# Designing a minibinder against a bacterial hydrogenase maturation protease

The target is a bacterial hydrogenase maturation protease, or possibly one domain of it: MTLVLGIGNRFRRDDGVGPAVADRLAALGIPAQEHSGEGAGLIEAWRGRIRVIVVDATQSGAEAGTVVRLDAVGAAPPRGLFRYSSHLFGLAEAVETARALGHLPGSLVIWGIEGADFGFGDALTPAVAEAADAVAQSIAAEITAPPS

The starting design is a 63-residue minibinder: SIEREVAELLKKGFNRVQAYSILIAAAAYKGDKKRVRILAYYLMKEMRRRRRRRRRRRRRRRR

Predicted structure:
């Protein structure tokens, strides 16, 4: 079973993109969970899982809505790519900590979506909303694709 | 010197789990695999200690 985690805060505009992707996947019949992005909780959520997909906002200076797909088991995610949130121990730290403990899932893929606006509010900016649609479709295709 | 780095992070308000995890990430990005293993050992011990305390508190509440 694939665990899908949408990381973010729905009340902070584009920081809600992870939860927004999770909502889109649920509408397609694919279970997905929203998550705050707190590092210890992430490790507990993915420990022992065969396949995990995570969606999170990035804040790298790229054009809004830019999408990146990372194989986090194969390589450390770029430090500083993911939104620096109120969490002192976040996604990148959780991945490297889980790697060190032997607690990474069998597969861990991170989808990053570049945000433009992180102010108070529940609406995504247009470019980020469009990217959320595209990422949800890509995840759905990956989850439902036949093995080998 | 790990002890000193952890103490500095504790002074900044991080708990021990956070401190070890921050140092693990820094060591991993530098390719220092030995340091990662040492820090992971300490982190595992701290996580086990915290889990035991949480279970004790839950048993007390169920009475």
């Amino acid at each position: 079973m694939t665990l899908v985690l949408g990381i973010g805060n729905r009340f902070r505009r584009d920081d809600g993109v992870g939860p927004a992707v999770a909502d889109r996947l649920a509408a397609l019949g694919i279970p997905a969970q929203e998550h705050s992005g707190e590092g210890a909780g992430l490790i507990e959520a993915w420990r022992g899982r065969i396949r995990v997909i995570v969606v999170d906002a990035t804040q790298s200076g790229a054009e809004a809505g830019t999408v990146v797909r990372l194989d986090a088991v194969g390589a450390a995610p770029p430090r500083g790519l993911f939104r620096y949130s109120s969490h002192l121990f976040g996604l990148a730290e959780a991945v490297e900590t889980a790697r060190a403990l032997g607690h990474l899932p069998g597969s861990l893929v991170i989808w990053g979506i570049e945000g433009a606006d992180f102010g108070f509010g529940d609406a995504l900016t247009p470019a980020v909303a469009e990217a959320a649609d595209a990422v949800a479709q890509s995840i759905a295709a990956e989850i439902t694709a036949p093995p080998s | 010197s790990i002890e000193r780095e952890v103490a500095e992070l504790l002074k900044k308000g991080f708990n021990r789990v956070q401190a070890y995890s921050i140092l693990i990430a820094a060591a991993a990005y530098k390719g220092d695999k030995k340091r990662v293993r040492i820090l992971a050992y300490y982190l595992m011990k701290e996580m086990r200690r915290r889990r035991r305390r949480r279970r004790r508190r839950r048993r007390r509440r169920r009475r």

Every structure here is a prediction, and every verdict on binding is inferred from those predictions, with nothing measured.

## The binder's second helix and its surroundings

Trial 1 is Q18E+S21T, and the predicted call is worse than the reference, the best design so far, which for now is the starting sequence. Both mutations lie in the binder's second helix, one adding a negative charge and the other a branch close to the backbone. Neither design can be placed reliably on the target, so contacts offer no explanation.

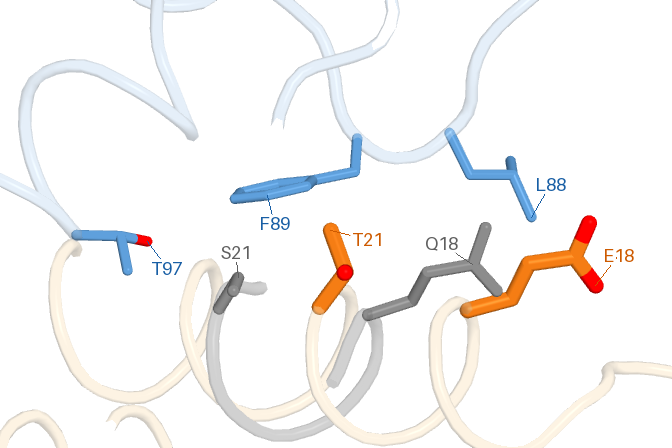
Q18E+S21T with target L88, F89 and T97, with old side chains in gray, new ones in orange and target residues in blue. These views use one predicted model apiece and draw its polar contacts as dashes; a bond that most other predictions lack is treated as absent in the text.

In trial 2, with A26E+Y29W applied, binding to the target is presumably maintained. Further along the same helix, a methyl group gives way to a long acidic side chain, and a phenol to a larger indole. The binding mode remains unresolved, and the pair is not kept.

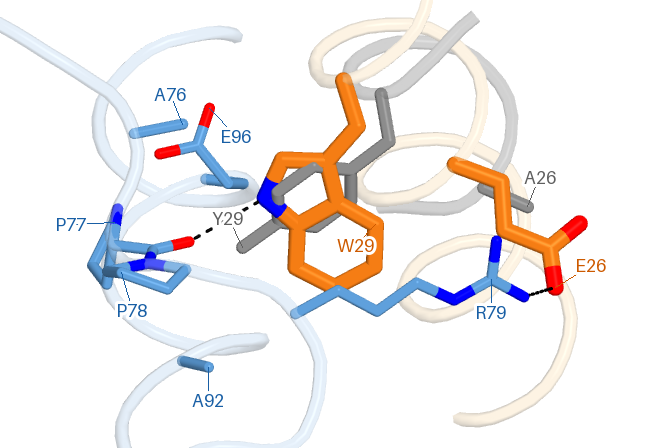
A26E+Y29W with target A76, P77, P78, R79, A92 and E96.

The Y29E change of trial 3 is predicted to hurt binding. It replaces a broad aromatic ring with a flexible, charged side chain. The ring may be useful here, but without a trustworthy pose there is no telling what it would touch.

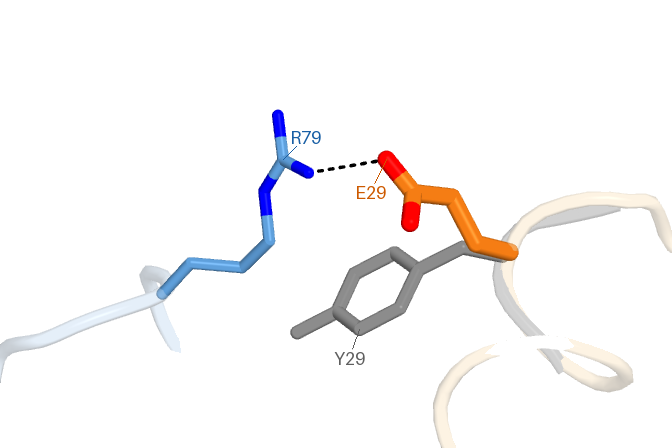
Y29E with target R79, the old binder laid onto the new pose.

Trial 4 makes A28Y+L43M, and the predicted call is no difference. It adds a large ring to the second helix and a more flexible hydrophobic side chain to the third. The binder still finds no dependable placement, and the reference stays as it is.

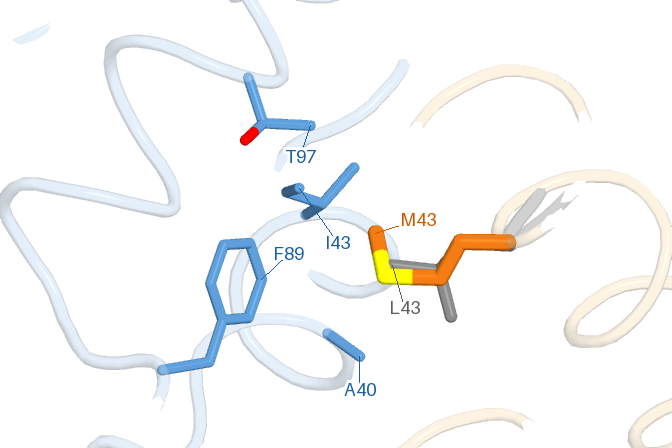
L43M with target A40, I43, F89 and T97, the old binder laid onto the new pose.

With F14V+I24H applied in trial 5, binding is presumably reduced. The binder's F14, in the loop before the second helix, loses its ring, while I24 in that helix becomes more polar. Either could cost hydrophobic packing, but the uncertain structures cannot show which matters.

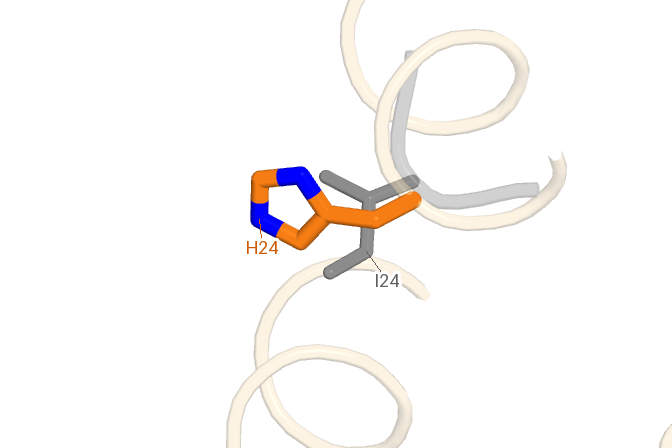
Close-up of I24H, the old binder laid onto the new pose, with no target residue near enough to draw.

Trial 6 tests Y29D, a change expected to hurt binding. Aspartate is shorter than glutamate and less comfortable within a helix. No reliable contacts emerge, but both acids have now done worse than tyrosine, suggesting that a carboxylate is a poor substitute for this ring.

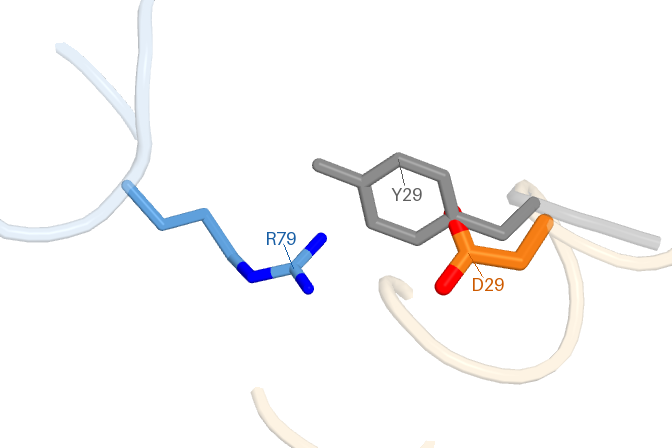
Y29D with target R79, the old binder laid onto the new pose.

For Q18I in trial 7, the predicted call is worse. A flexible polar side chain in the second helix becomes a hydrophobic one that branches next to the backbone. With the pose still unsettled, the cause is unknown, but simply adding hydrophobicity here is not enough.

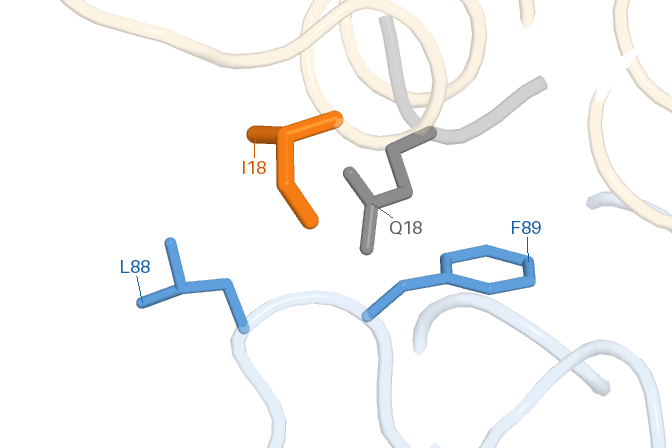
Q18I with target L88 and F89.

## Binder positions 26 and 29 and the loop at F14

With A26D+Y29Q applied in trial 8, binding is presumably weakened. The binder gains a short acid at position 26 and exchanges its ring at position 29 for a neutral amide. Neither design docks convincingly, and this trial by itself cannot separate the two mutations.

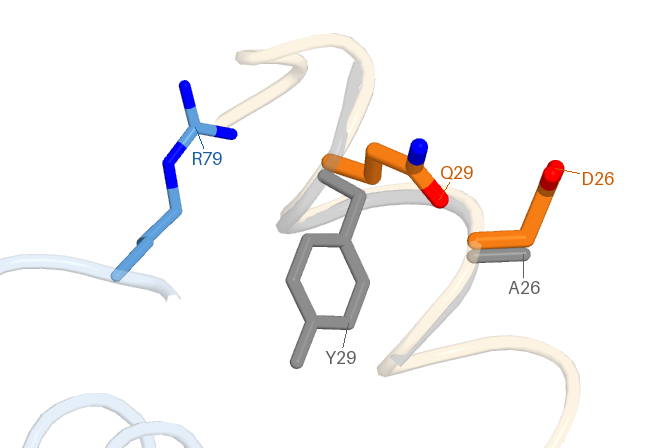
A26D+Y29Q with target R79, the old binder laid onto the new pose.

The F14M+A28P change of trial 9 is predicted to hurt binding. Methionine keeps the loop position hydrophobic, while proline removes a backbone hydrogen-bond donor from the second helix and may distort it. That is a plausible cost, though no dependable pose supports it. The starting sequence remains the reference.

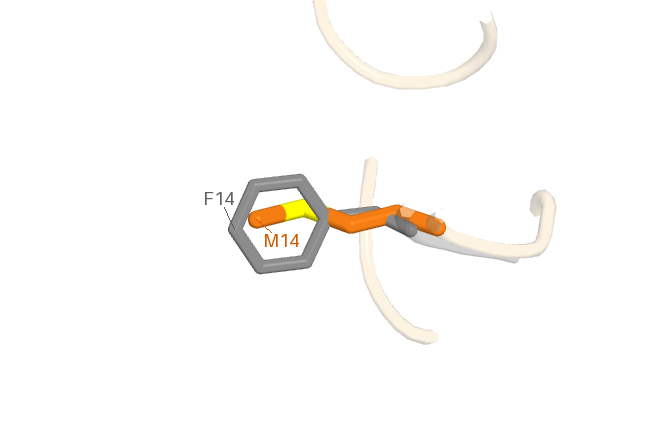
Close-up of F14M, the old binder laid onto the new pose, with no target residue near enough to draw.

Trial 10 is A26D alone, and the predicted call is far better. The binder now has a well-defined pose, in which D26 forms a salt bridge with R79, on a target loop. Alanine cannot offer this pairing, which probably helps fix the helix in place.

Trial 8 contained the same aspartate and did worse, so Y29Q evidently cancels the benefit. Glutamate at position 26 brought no gain in trial 2, but either its extra length or the accompanying tryptophan could be responsible. The A26D design becomes the reference.

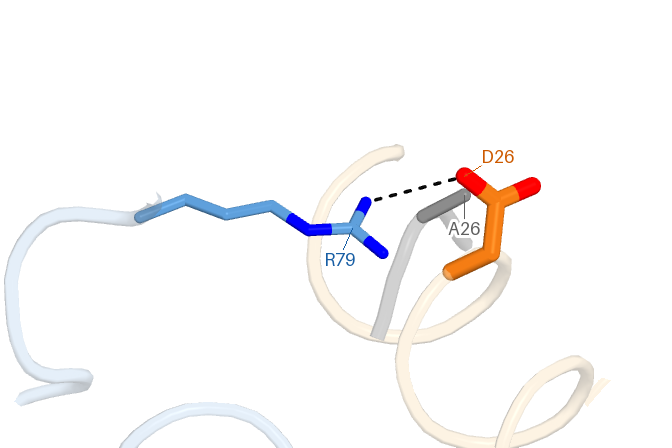
A26D with target R79.

With F14L+Y29D applied in trial 11, binding is presumably much reduced. In the reference, the binder's F14 rests against target L88. Its Y29 lies against target A76, R79, A92 and E96 and hydrogen-bonds to the backbone of P77 and A92. After the mutations, the defined pose is lost.

F14L may contribute, but Y29D was already unfavorable alone. Tyrosine provides a broad packing surface tipped with a hydroxyl, a combination that aspartate, glutamate and glutamine all lack. An acid here might also be repelled by target E96.

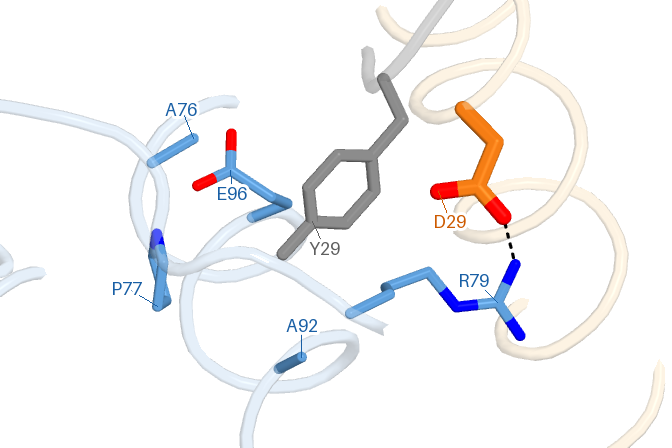
Y29D with target A76, P77, R79, A92 and E96.

## Along target L88, F89 and T97

Trial 12 introduces F14V+I22V, a change predicted to hurt binding. The binder's V14 still touches target L88, and V22, in the second helix, still touches target F89. New contacts even appear, from binder K12 to L88 and from binder S21 to T97. The pattern of contacts therefore does not explain the decline. Smaller side chains may cover these hydrophobic loop residues less fully, but neither mutation is tested alone.

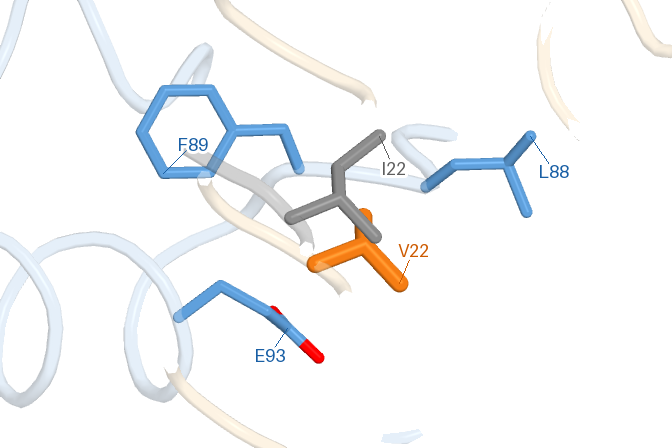
I22V with target L88, F89 and E93.

For I2V+I24V in trial 13, the predicted call is far better. Each mutation removes one carbon from the binder. Position 2, in the first helix, has no consistent contact with the target before or after, and position 24 sits against target T97 in both designs.

The contacts leave this large gain unexplained. Valine might let the second helix settle more snugly on T97, or the binder's own fold might benefit. Both mutations are carried forward, with no way to divide the credit.

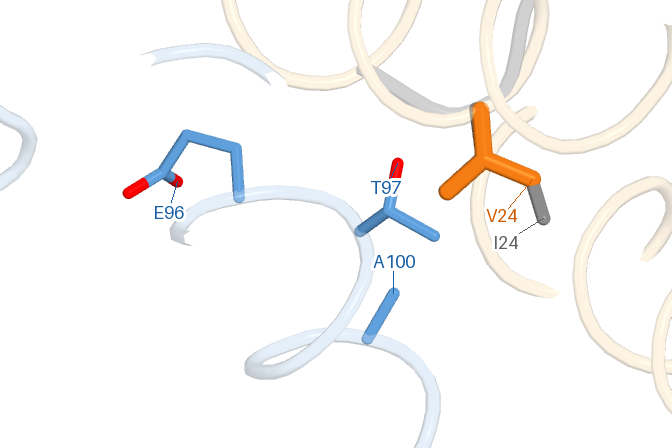
I24V with target E96, T97 and A100.

## Around target A100 and L101, and the binder's flanking helices

With Q18M+M44R applied in trial 14, binding is presumably enhanced. The binder's Q18 only grazes target E38, whereas M18 lies against the ring of target F89. Methionine suits aromatic partners, and its flexible, unbranched chain may fit where the isoleucine of trial 7 could not, although that trial used a different reference.

In the binder's third helix, R44 keeps the contact that M44 made with target L101 and adds a hydrogen bond to the backbone of target A100. Arginine can do both because a hydrocarbon stem carries its polar tip. Either mutation could account for the gain, and both enter the reference.

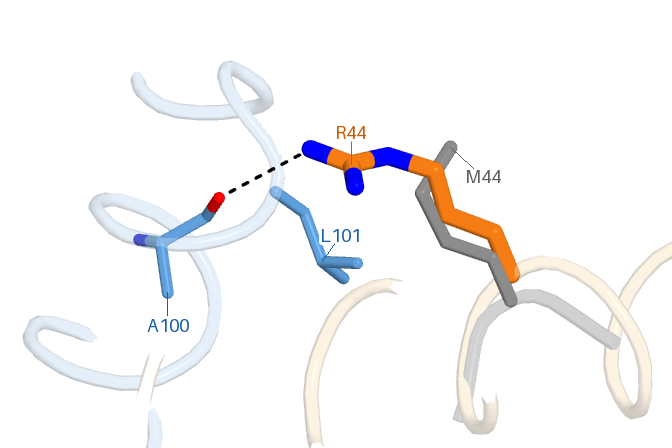
M44R with target A100 and L101.

The A40E+L43Y change of trial 15, both in the binder's third helix, is expected to hurt binding. Binder A40 only brushes target A100 and L101, while E40 presses against L101. Y43 touches L101 as L43 did.

Their neighbors pay a price, however. Binder R44 stops packing against L101 and moves its hydrogen bond from the backbone of A100 to that of L101, and binder Y29 loses touch with target A76. The larger, more polar side chains may crowd a patch that was already well covered.

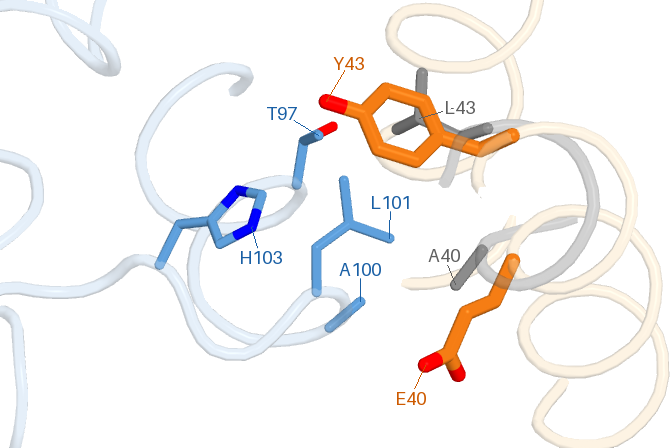
A40E+L43Y with target T97, A100, L101 and H103.

Trial 16 combines I22V+A40Y, and the predicted call is worse. The binder's new Y40 reaches widely, touching the target's A40, I43, F89, T97 and L101, but the pose shifts. Binder I22 lay against target L88 and F89, whereas V22 has no lasting contact. Binder M18 moves from F89 to L88, and binder S21 loses both its contact with F89 and its backbone hydrogen bond to T97.

Fresh contacts from binder V24 to target F89 and from binder K33 to target A100 apparently do not compensate. The tyrosine may wedge the second helix out of place, though the shortened side chain at position 22 could also be responsible.

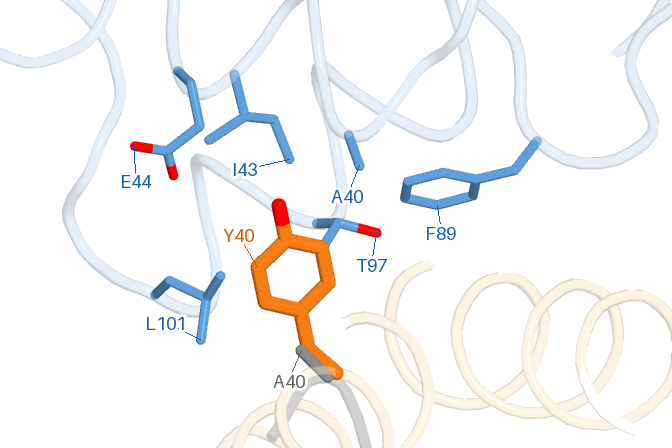
Binder A40Y with target A40, I43, E44, F89, T97 and L101, the old binder laid onto the new pose.

In trial 17, with R4E applied, binding is presumably maintained. The mutation reverses a charge in the binder's first helix, but neither side chain makes steady contact with the target, which probably explains the indifference. It is not kept.

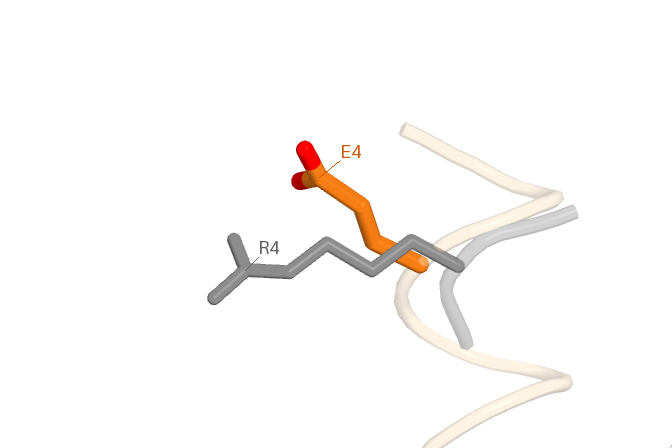
Close-up of R4E, with no target residue near enough to draw.

## The interface as a whole

The best design comes from trial 14 and carries I2V+Q18M+I24V+A26D+M44R. It has a confidently modelled interface and is predicted to bind far better than the starting design.

Its sequence is: SVEREVAELLKKGFNRVMAYSILVADAAYKGDKKRVRILAYYLRKEMRRRRRRRRRRRRRRRR

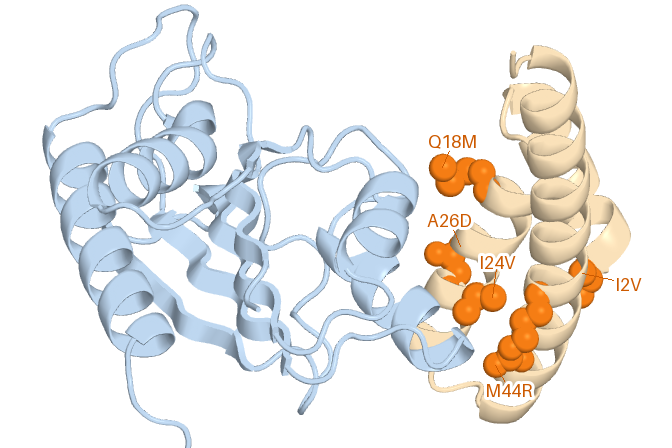
The whole final complex, with the target in pale blue, the binder in pale orange and side chains that differ from the start as orange spheres.

The predictions favor a binder whose second helix spans the target's loops and the helix bearing E93 and T97. The clearest preferences are aspartate at binder position 26, paired with target R79, and tyrosine at position 29, lying among target A76, R79, A92 and E96 with hydrogen bonds to the backbone.

At target L88 and F89, they favor substantial hydrophobic cover from binder F14, M18 and I22. Along the target helix, the best design uses small side chains: V24 against T97, A25 against E93 and A28 against E96, with the backbone at S21 and A25 hydrogen-bonding to T97. From the binder's third helix, L43, R44 and M47 surround target L101, and R44 also bonds to the backbone of A100. Binder R51 sits near the like-charged target R47, a possible liability that remains untested.

The predictions argue against an acid or glutamine at binder position 29, and against isoleucine at position 18. More tentatively, since these mutations came in pairs, they disfavor shrinking F14 or I22 and enlarging the binder's A40. New contacts appear to be worth little when they displace the ones already holding the binder in place.